The target is large ribosomal subunit protein uL24 from Streptococcus equi subsp. zooepidemicus: MFVKKGDKVRVIAGKDKGVEAVVLKALPKVNKVIVEGVAIIKKHQKPNSENPQGAIVEKEAPIHASNVQVLDKNGVAGRVGYKFVDGKKVRYNKKSGEVLD

The starting design is a helical minibinder of 94 residues: GEEEAEEKYYKALDFIDEEMIEAWGFPEWMEHMDEPTKETIKEMEEFLKKLKEGKEKMLEKYKDDEFKYIVAKRLYDEEIEDYEDYLEEAKKAQ

The site has two main parts. Binder helix 1 lies along target V30, K32 and H64, while helix 4 runs from target S66 past the basic R79 and K94 to the aromatic Y82 and F84. All structures and binding changes here come from computer modelling, not measurement. Each variant is compared with the reference, the best design so far.

## Variant 1: R74->Q and D85->E

On helix 4, binder R74 hydrogen-bonds to target S66 and N67, and binder D85 forms a salt bridge with target K94. What happens with R74->Q and D85->E together?

Predicted affinity falls sharply, and the binder can no longer be placed reliably. Glutamine may lack arginine's reach, or glutamate may misplace the charge, but their effects cannot be separated here.

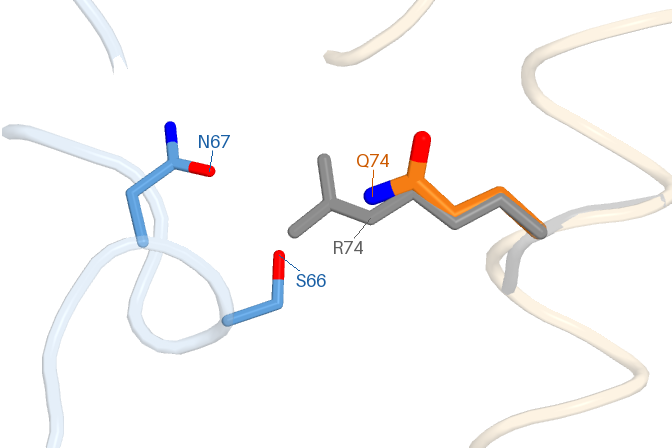
R74->Q overlaid on the reference pose near target S66 and N67, with the old side chain gray, the new one orange and target residues blue. These views use one predicted model apiece and draw its polar contacts as dashes; the description keeps to bonds found in a majority of the models.

## Variant 2: Y10->Q and E89->N

Binder Y10, on helix 1, rests on target G14 and hydrogen-bonds to its backbone, while binder E89, on helix 4, lies against target K83. How do Y10->Q and E89->N fare?

The pair is predicted to boost binding greatly and enters the reference. Binder Q10 hydrogen-bonds to target N67, and binder N89 bonds to target Y92 and the Y82 backbone while still touching K83. These bonds plausibly anchor both helices, though neither mutation can be credited alone.

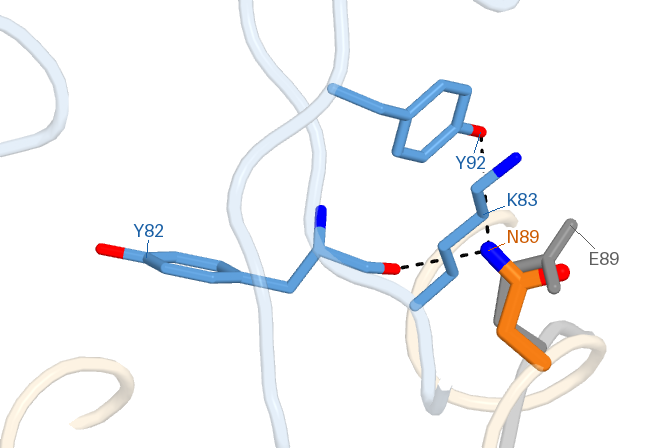
E89->N beside target Y82, K83 and Y92.

## Variant 3: Y86->Q

Binder Y86, on helix 4, nestles against target Y82 and F84. What does Y86->Q do?

It is predicted to be strongly deleterious. No dependable binding pose emerges, probably because a flexible amide cannot replace a broad ring against this aromatic patch.

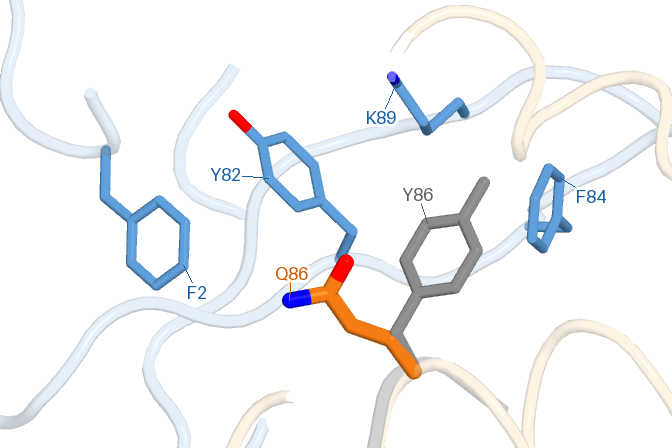
Y86->Q overlaid on the reference pose near target F2, Y82, F84 and K89.

## Variant 4: D85->Q

Binder D85 now hydrogen-bonds to target Y92 and leans on target K94. What follows from D85->Q?

Predicted binding is much weaker, and the binder's position becomes uncertain. Glutamine is both longer and uncharged, and either difference could matter beside the lysine.

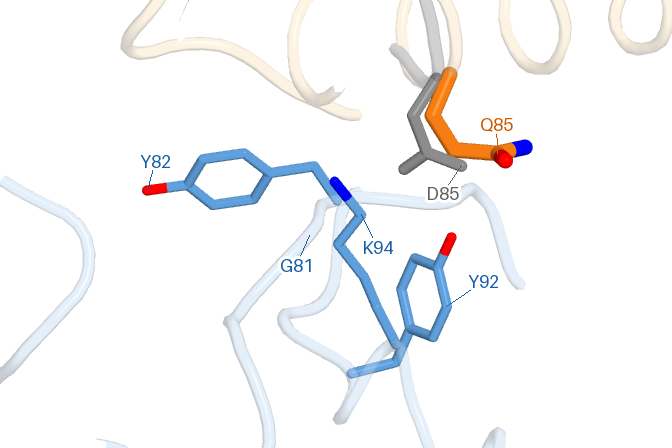
D85->Q overlaid on the reference pose near target G81, Y82, Y92 and K94.

## Variant 5: H32->D and D82->A

Binder H32, on helix 2, grazes target K89. Binder D82, on helix 4, touches target F2 and forms salt bridges with target R79 and K94. What is the effect of H32->D with D82->A?

The variant underperforms badly in silico and has no reliable pose. Losing the salt bridges is a likely cause, although the mutation at position 32 may contribute.

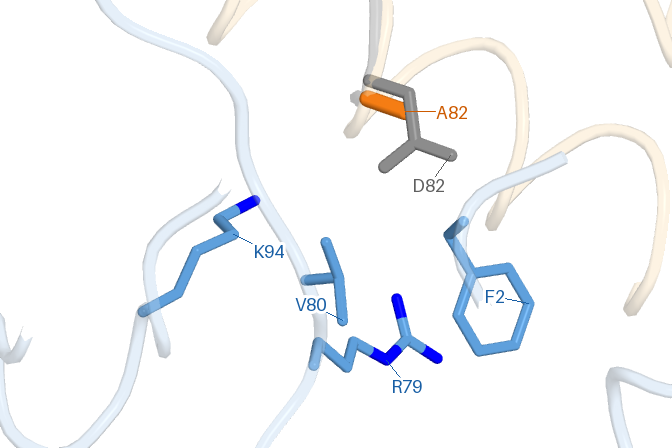
D82->A among target F2, R79, V80 and K94.

## Variant 6: D82->A

What does D82->A do alone, replacing the acid that meets target F2, R79 and K94?

Predicted affinity again falls steeply. Alanine still touches target F2 but cannot pair with the basic residues, which suggests that charge is this position's main contribution.

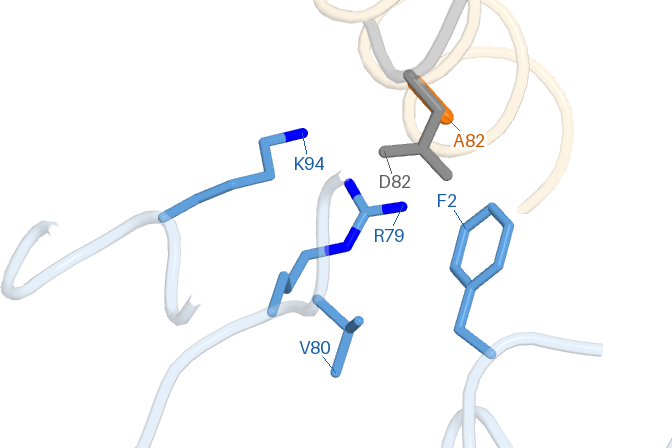
D82->A with target F2, R79, V80 and K94.

## Variant 7: W24->R

Binder W24, on helix 1, makes no consistent contact with the target. Does W24->R matter?

It is predicted to be beneficial and is carried forward. Binder R24 only brushes target N31, while binder F26 and Y83 gain packing against target P28 and F2, respectively, and some other contacts lapse. The arginine's own contact does not explain the gain, so the effect may be indirect.

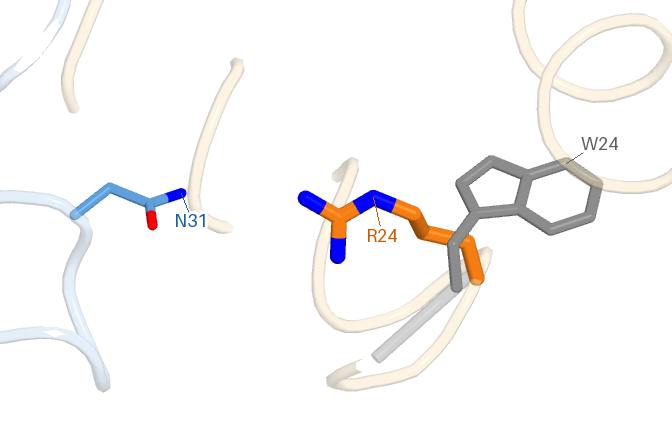
W24->R near target N31.

## Variant 8: D85->E

Binder D85 still bonds to target Y92 and rests against target K94. How does D85->E, with the same charge on a longer side chain, compare?

Predicted binding is weaker. Glutamate keeps the hydrogen bond and forms a salt bridge with target K94, but binder E78 loses its bridge to target R79, and binder E31 its bonds to target M1 and K89. The extra length may shift the binder. Taken with D85->Q, this suggests a preference for a short acid.

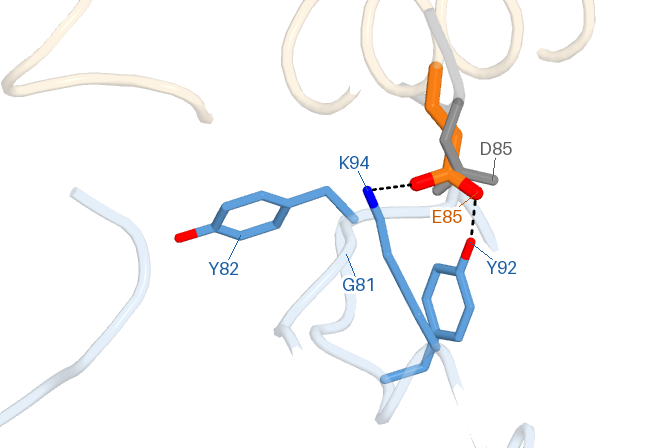
D85->E beside target G81, Y82, Y92 and K94.

## Variant 9: I21->L and H32->F

Binder I21, on helix 1, lightly touches target K29 and N31, as binder H32 does target K89. What comes of I21->L with H32->F?

Together they are predicted to diminish binding. Neither new side chain holds a contact, and binder E31 loses its bond to the backbone of target M1. This variant alone cannot show which mutation is responsible.

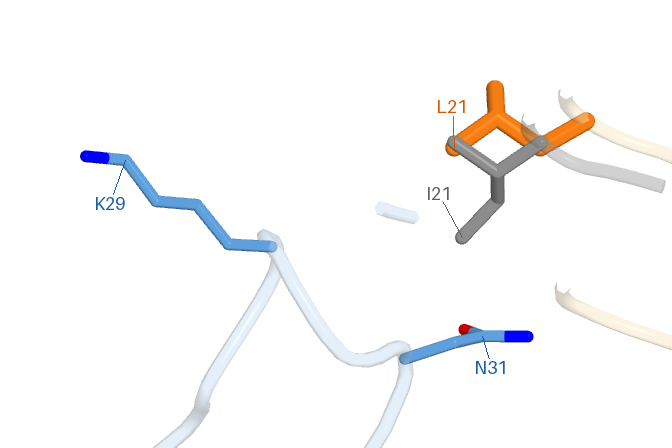
I21->L near target K29 and N31.

## Variant 10: D82->A

In the current reference, which carries R24, binder D82 pairs with target R79 and K94. How does D82->A behave in this setting?

It underperforms in silico. Alanine settles against target F2, but that small nonpolar contact apparently cannot make up for the salt bridges.

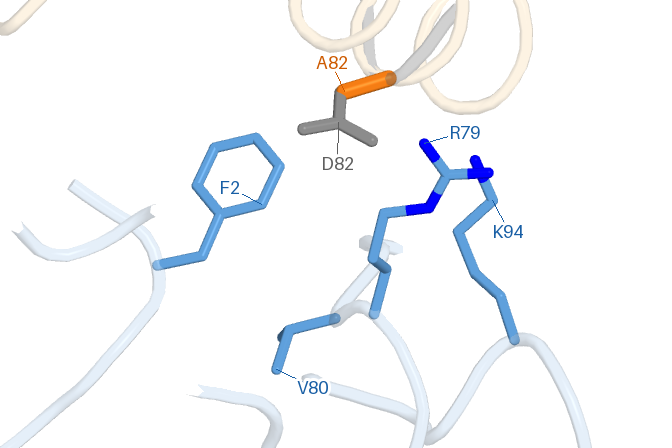
D82->A facing target F2, R79, V80 and K94.

## Variant 11: N89->M

Binder N89 hydrogen-bonds to the backbone of target Y82 and lies against target K83. Which way does N89->M move the prediction?

Predicted affinity falls a long way. Methionine packs against target Y82, K83 and F84 but gives up the backbone bond, and binder E31 and M33 lose their bonds to target K89. A short, well-placed amide seems to be worth more here than added packing.

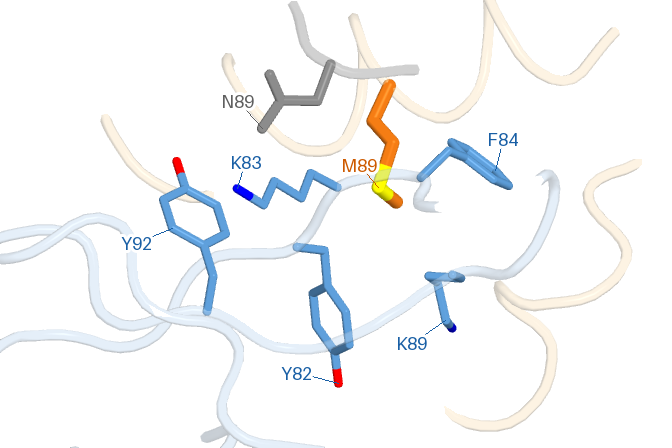
N89->M among target Y82, K83, F84, K89 and Y92.

## Variant 12: L75->E

Binder L75, on helix 4, sits against target H64. What happens when L75->E puts a charge there?

The mutation is predicted to be neutral and is not kept. Glutamate hydrogen-bonds to target S66, while binder D14 picks up contact with target H64, so gains and losses may cancel.

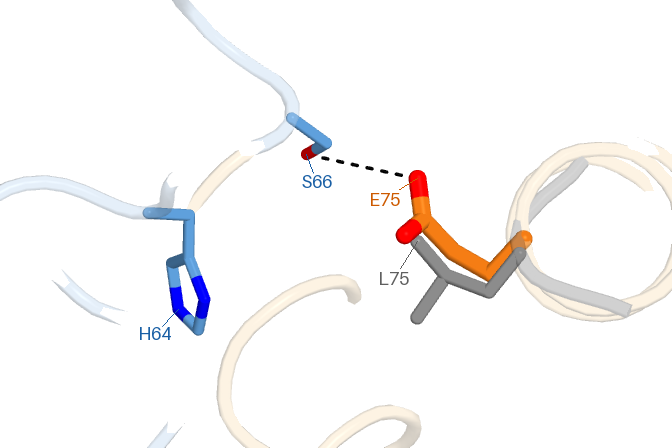
L75->E beside target H64 and S66.

## Variant 13: H32->W

Binder H32 only just reaches target K89. What does the larger ring of H32->W bring?

It is predicted to be deleterious. Tryptophan finds no lasting contact, although binder D34 gains a salt bridge with target K89. The contacts leave the loss unexplained, but the earlier variant containing H32->F also fits a dislike of bulkier, less polar rings here.

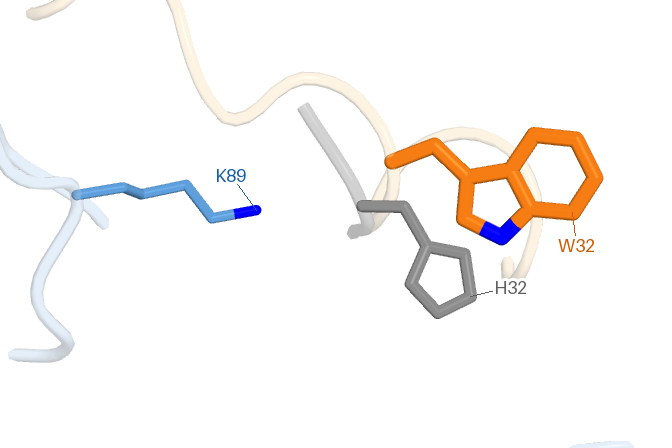
H32->W near target K89.

## Variant 14: F26->S

Binder F26, in the loop after helix 1, rests on target P28. How does the design respond to F26->S?

Predicted binding hardly changes, and the reference stands. Serine makes no persistent contact, suggesting that the ring's packing contributes little.

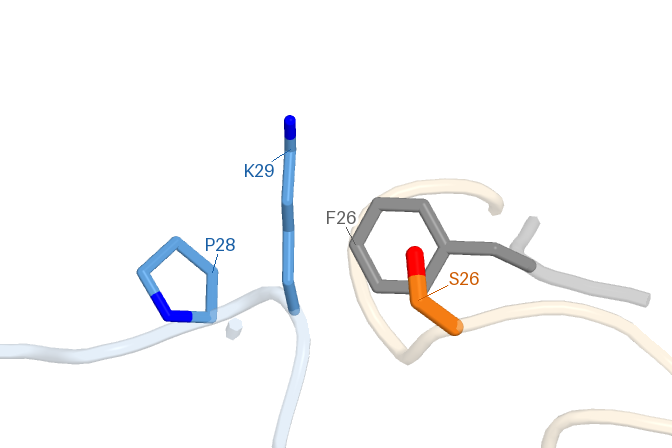
F26->S beside target P28 and K29.

## Variant 15: D14->Q

Binder D14, on helix 1, forms a salt bridge with target K32. What if D14->Q removes its charge?

Predicted affinity stays about level, so the reference keeps D14. Glutamine hydrogen-bonds to the same lysine, which appears to be an adequate substitute.

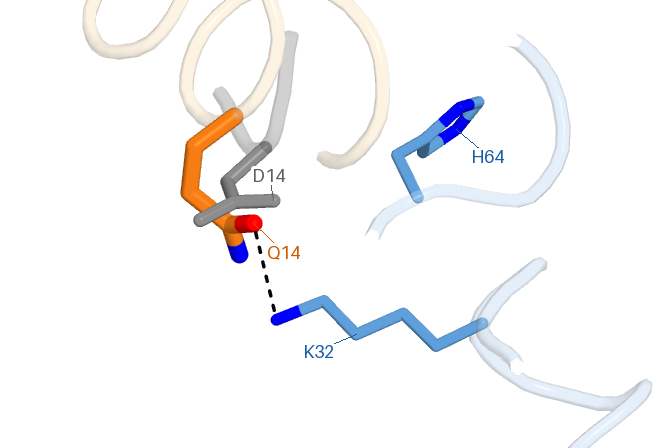
D14->Q with target K32 and H64.

## Variant 16: D17->N

One turn along helix 1, binder D17 hydrogen-bonds to target N31 and packs against it and target H64. What does the similarly sized amide of D17->N do?

Predicted affinity rises, and this variant becomes the reference. Asparagine hydrogen-bonds to target H64 and the backbone of target V30, and binder I21 now packs against that valine. Unlike charged aspartate, an amide can donate a hydrogen bond to a backbone carbonyl, which may explain the gain.

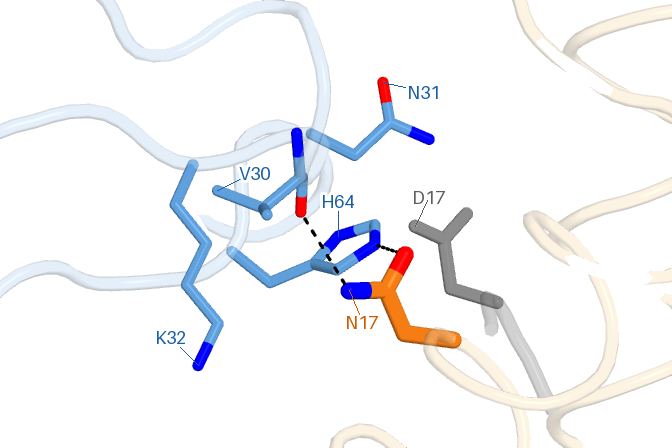
D17->N among target V30, N31, K32 and H64.

## Variant 17: I21->L

With binder I21 resting on target V30, what is the effect of I21->L alone?

It is predicted to be neutral and is not adopted. Leucine touches the same valine, so either branched side chain seems to serve. This points toward H32->F as the cost in variant 9, although the reference has since changed.

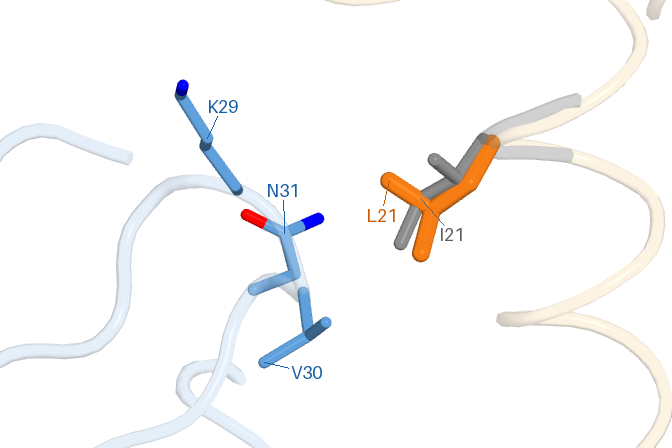
I21->L beside target K29, V30 and N31.

## Variant 18: F26->Y

Binder F26 now lies against target P28 and K29. Does the hydroxyl added by F26->Y make a difference?

The variant roughly matches the reference in silico, and F26 stays. Tyrosine keeps the same packing, though binder E78 loses its salt bridge with target R79. As with serine, the position appears tolerant.

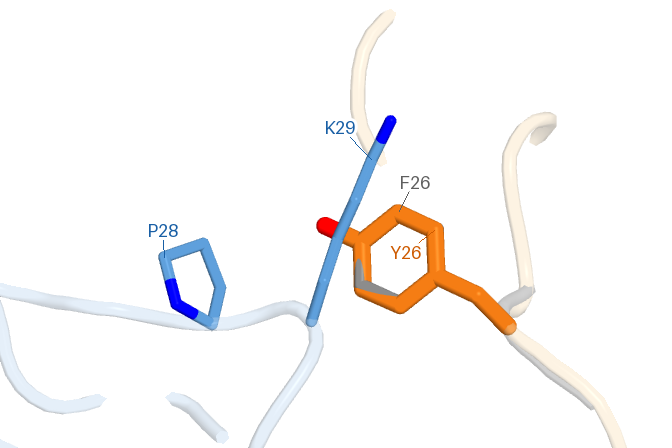
F26->Y against target P28 and K29.

## What this target asks of a binder

The best design carries Y10->Q, D17->N, W24->R and E89->N, and has a confidently modelled interface with far stronger predicted binding than the start: GEEEAEEKYQKALDFINEEMIEARGFPEWMEHMDEPTKETIKEMEEFLKKLKEGKEKMLEKYKDDEFKYIVAKRLYDEEIEDYEDYLENAKKAQ

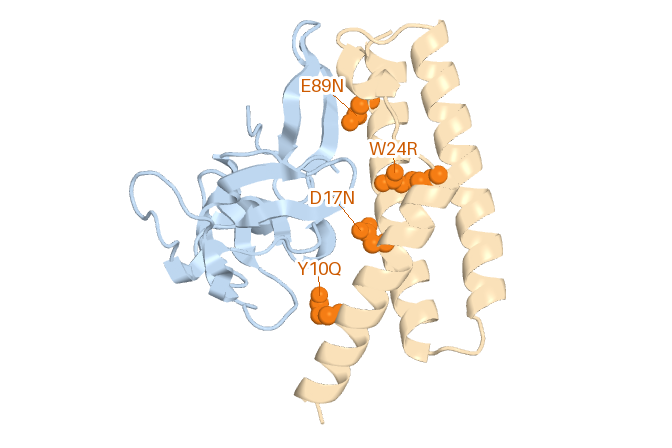
The whole final complex, with the target pale blue, the binder pale orange and side chains that differ from the start as orange spheres.

The predictions put most weight on one face of binder helix 4. They favor an acid at position 82 to pair with target R79 and K94, a short acid at 85 beside target Y92 and K94, and an aromatic ring at 86 against target Y82 and F84. At 89 they favor a short amide that reaches the backbone of target Y82.

On helix 1, they favor asparagine at 17, bonding to target H64 and the V30 backbone, and arginine over tryptophan at 24, for unclear reasons. Binder Q10 near target N67 and binder R74 near target S66 also look worth keeping, though the evidence for each comes only from paired mutations.

Binder positions 14, 21, 26 and 75 tolerate the single mutations tried. The predictions argue against removing the charge at 82, lengthening the side chain at 85, losing the ring at 86, trading the hydrogen bond at 89 for nonpolar bulk, or placing a larger ring at 32.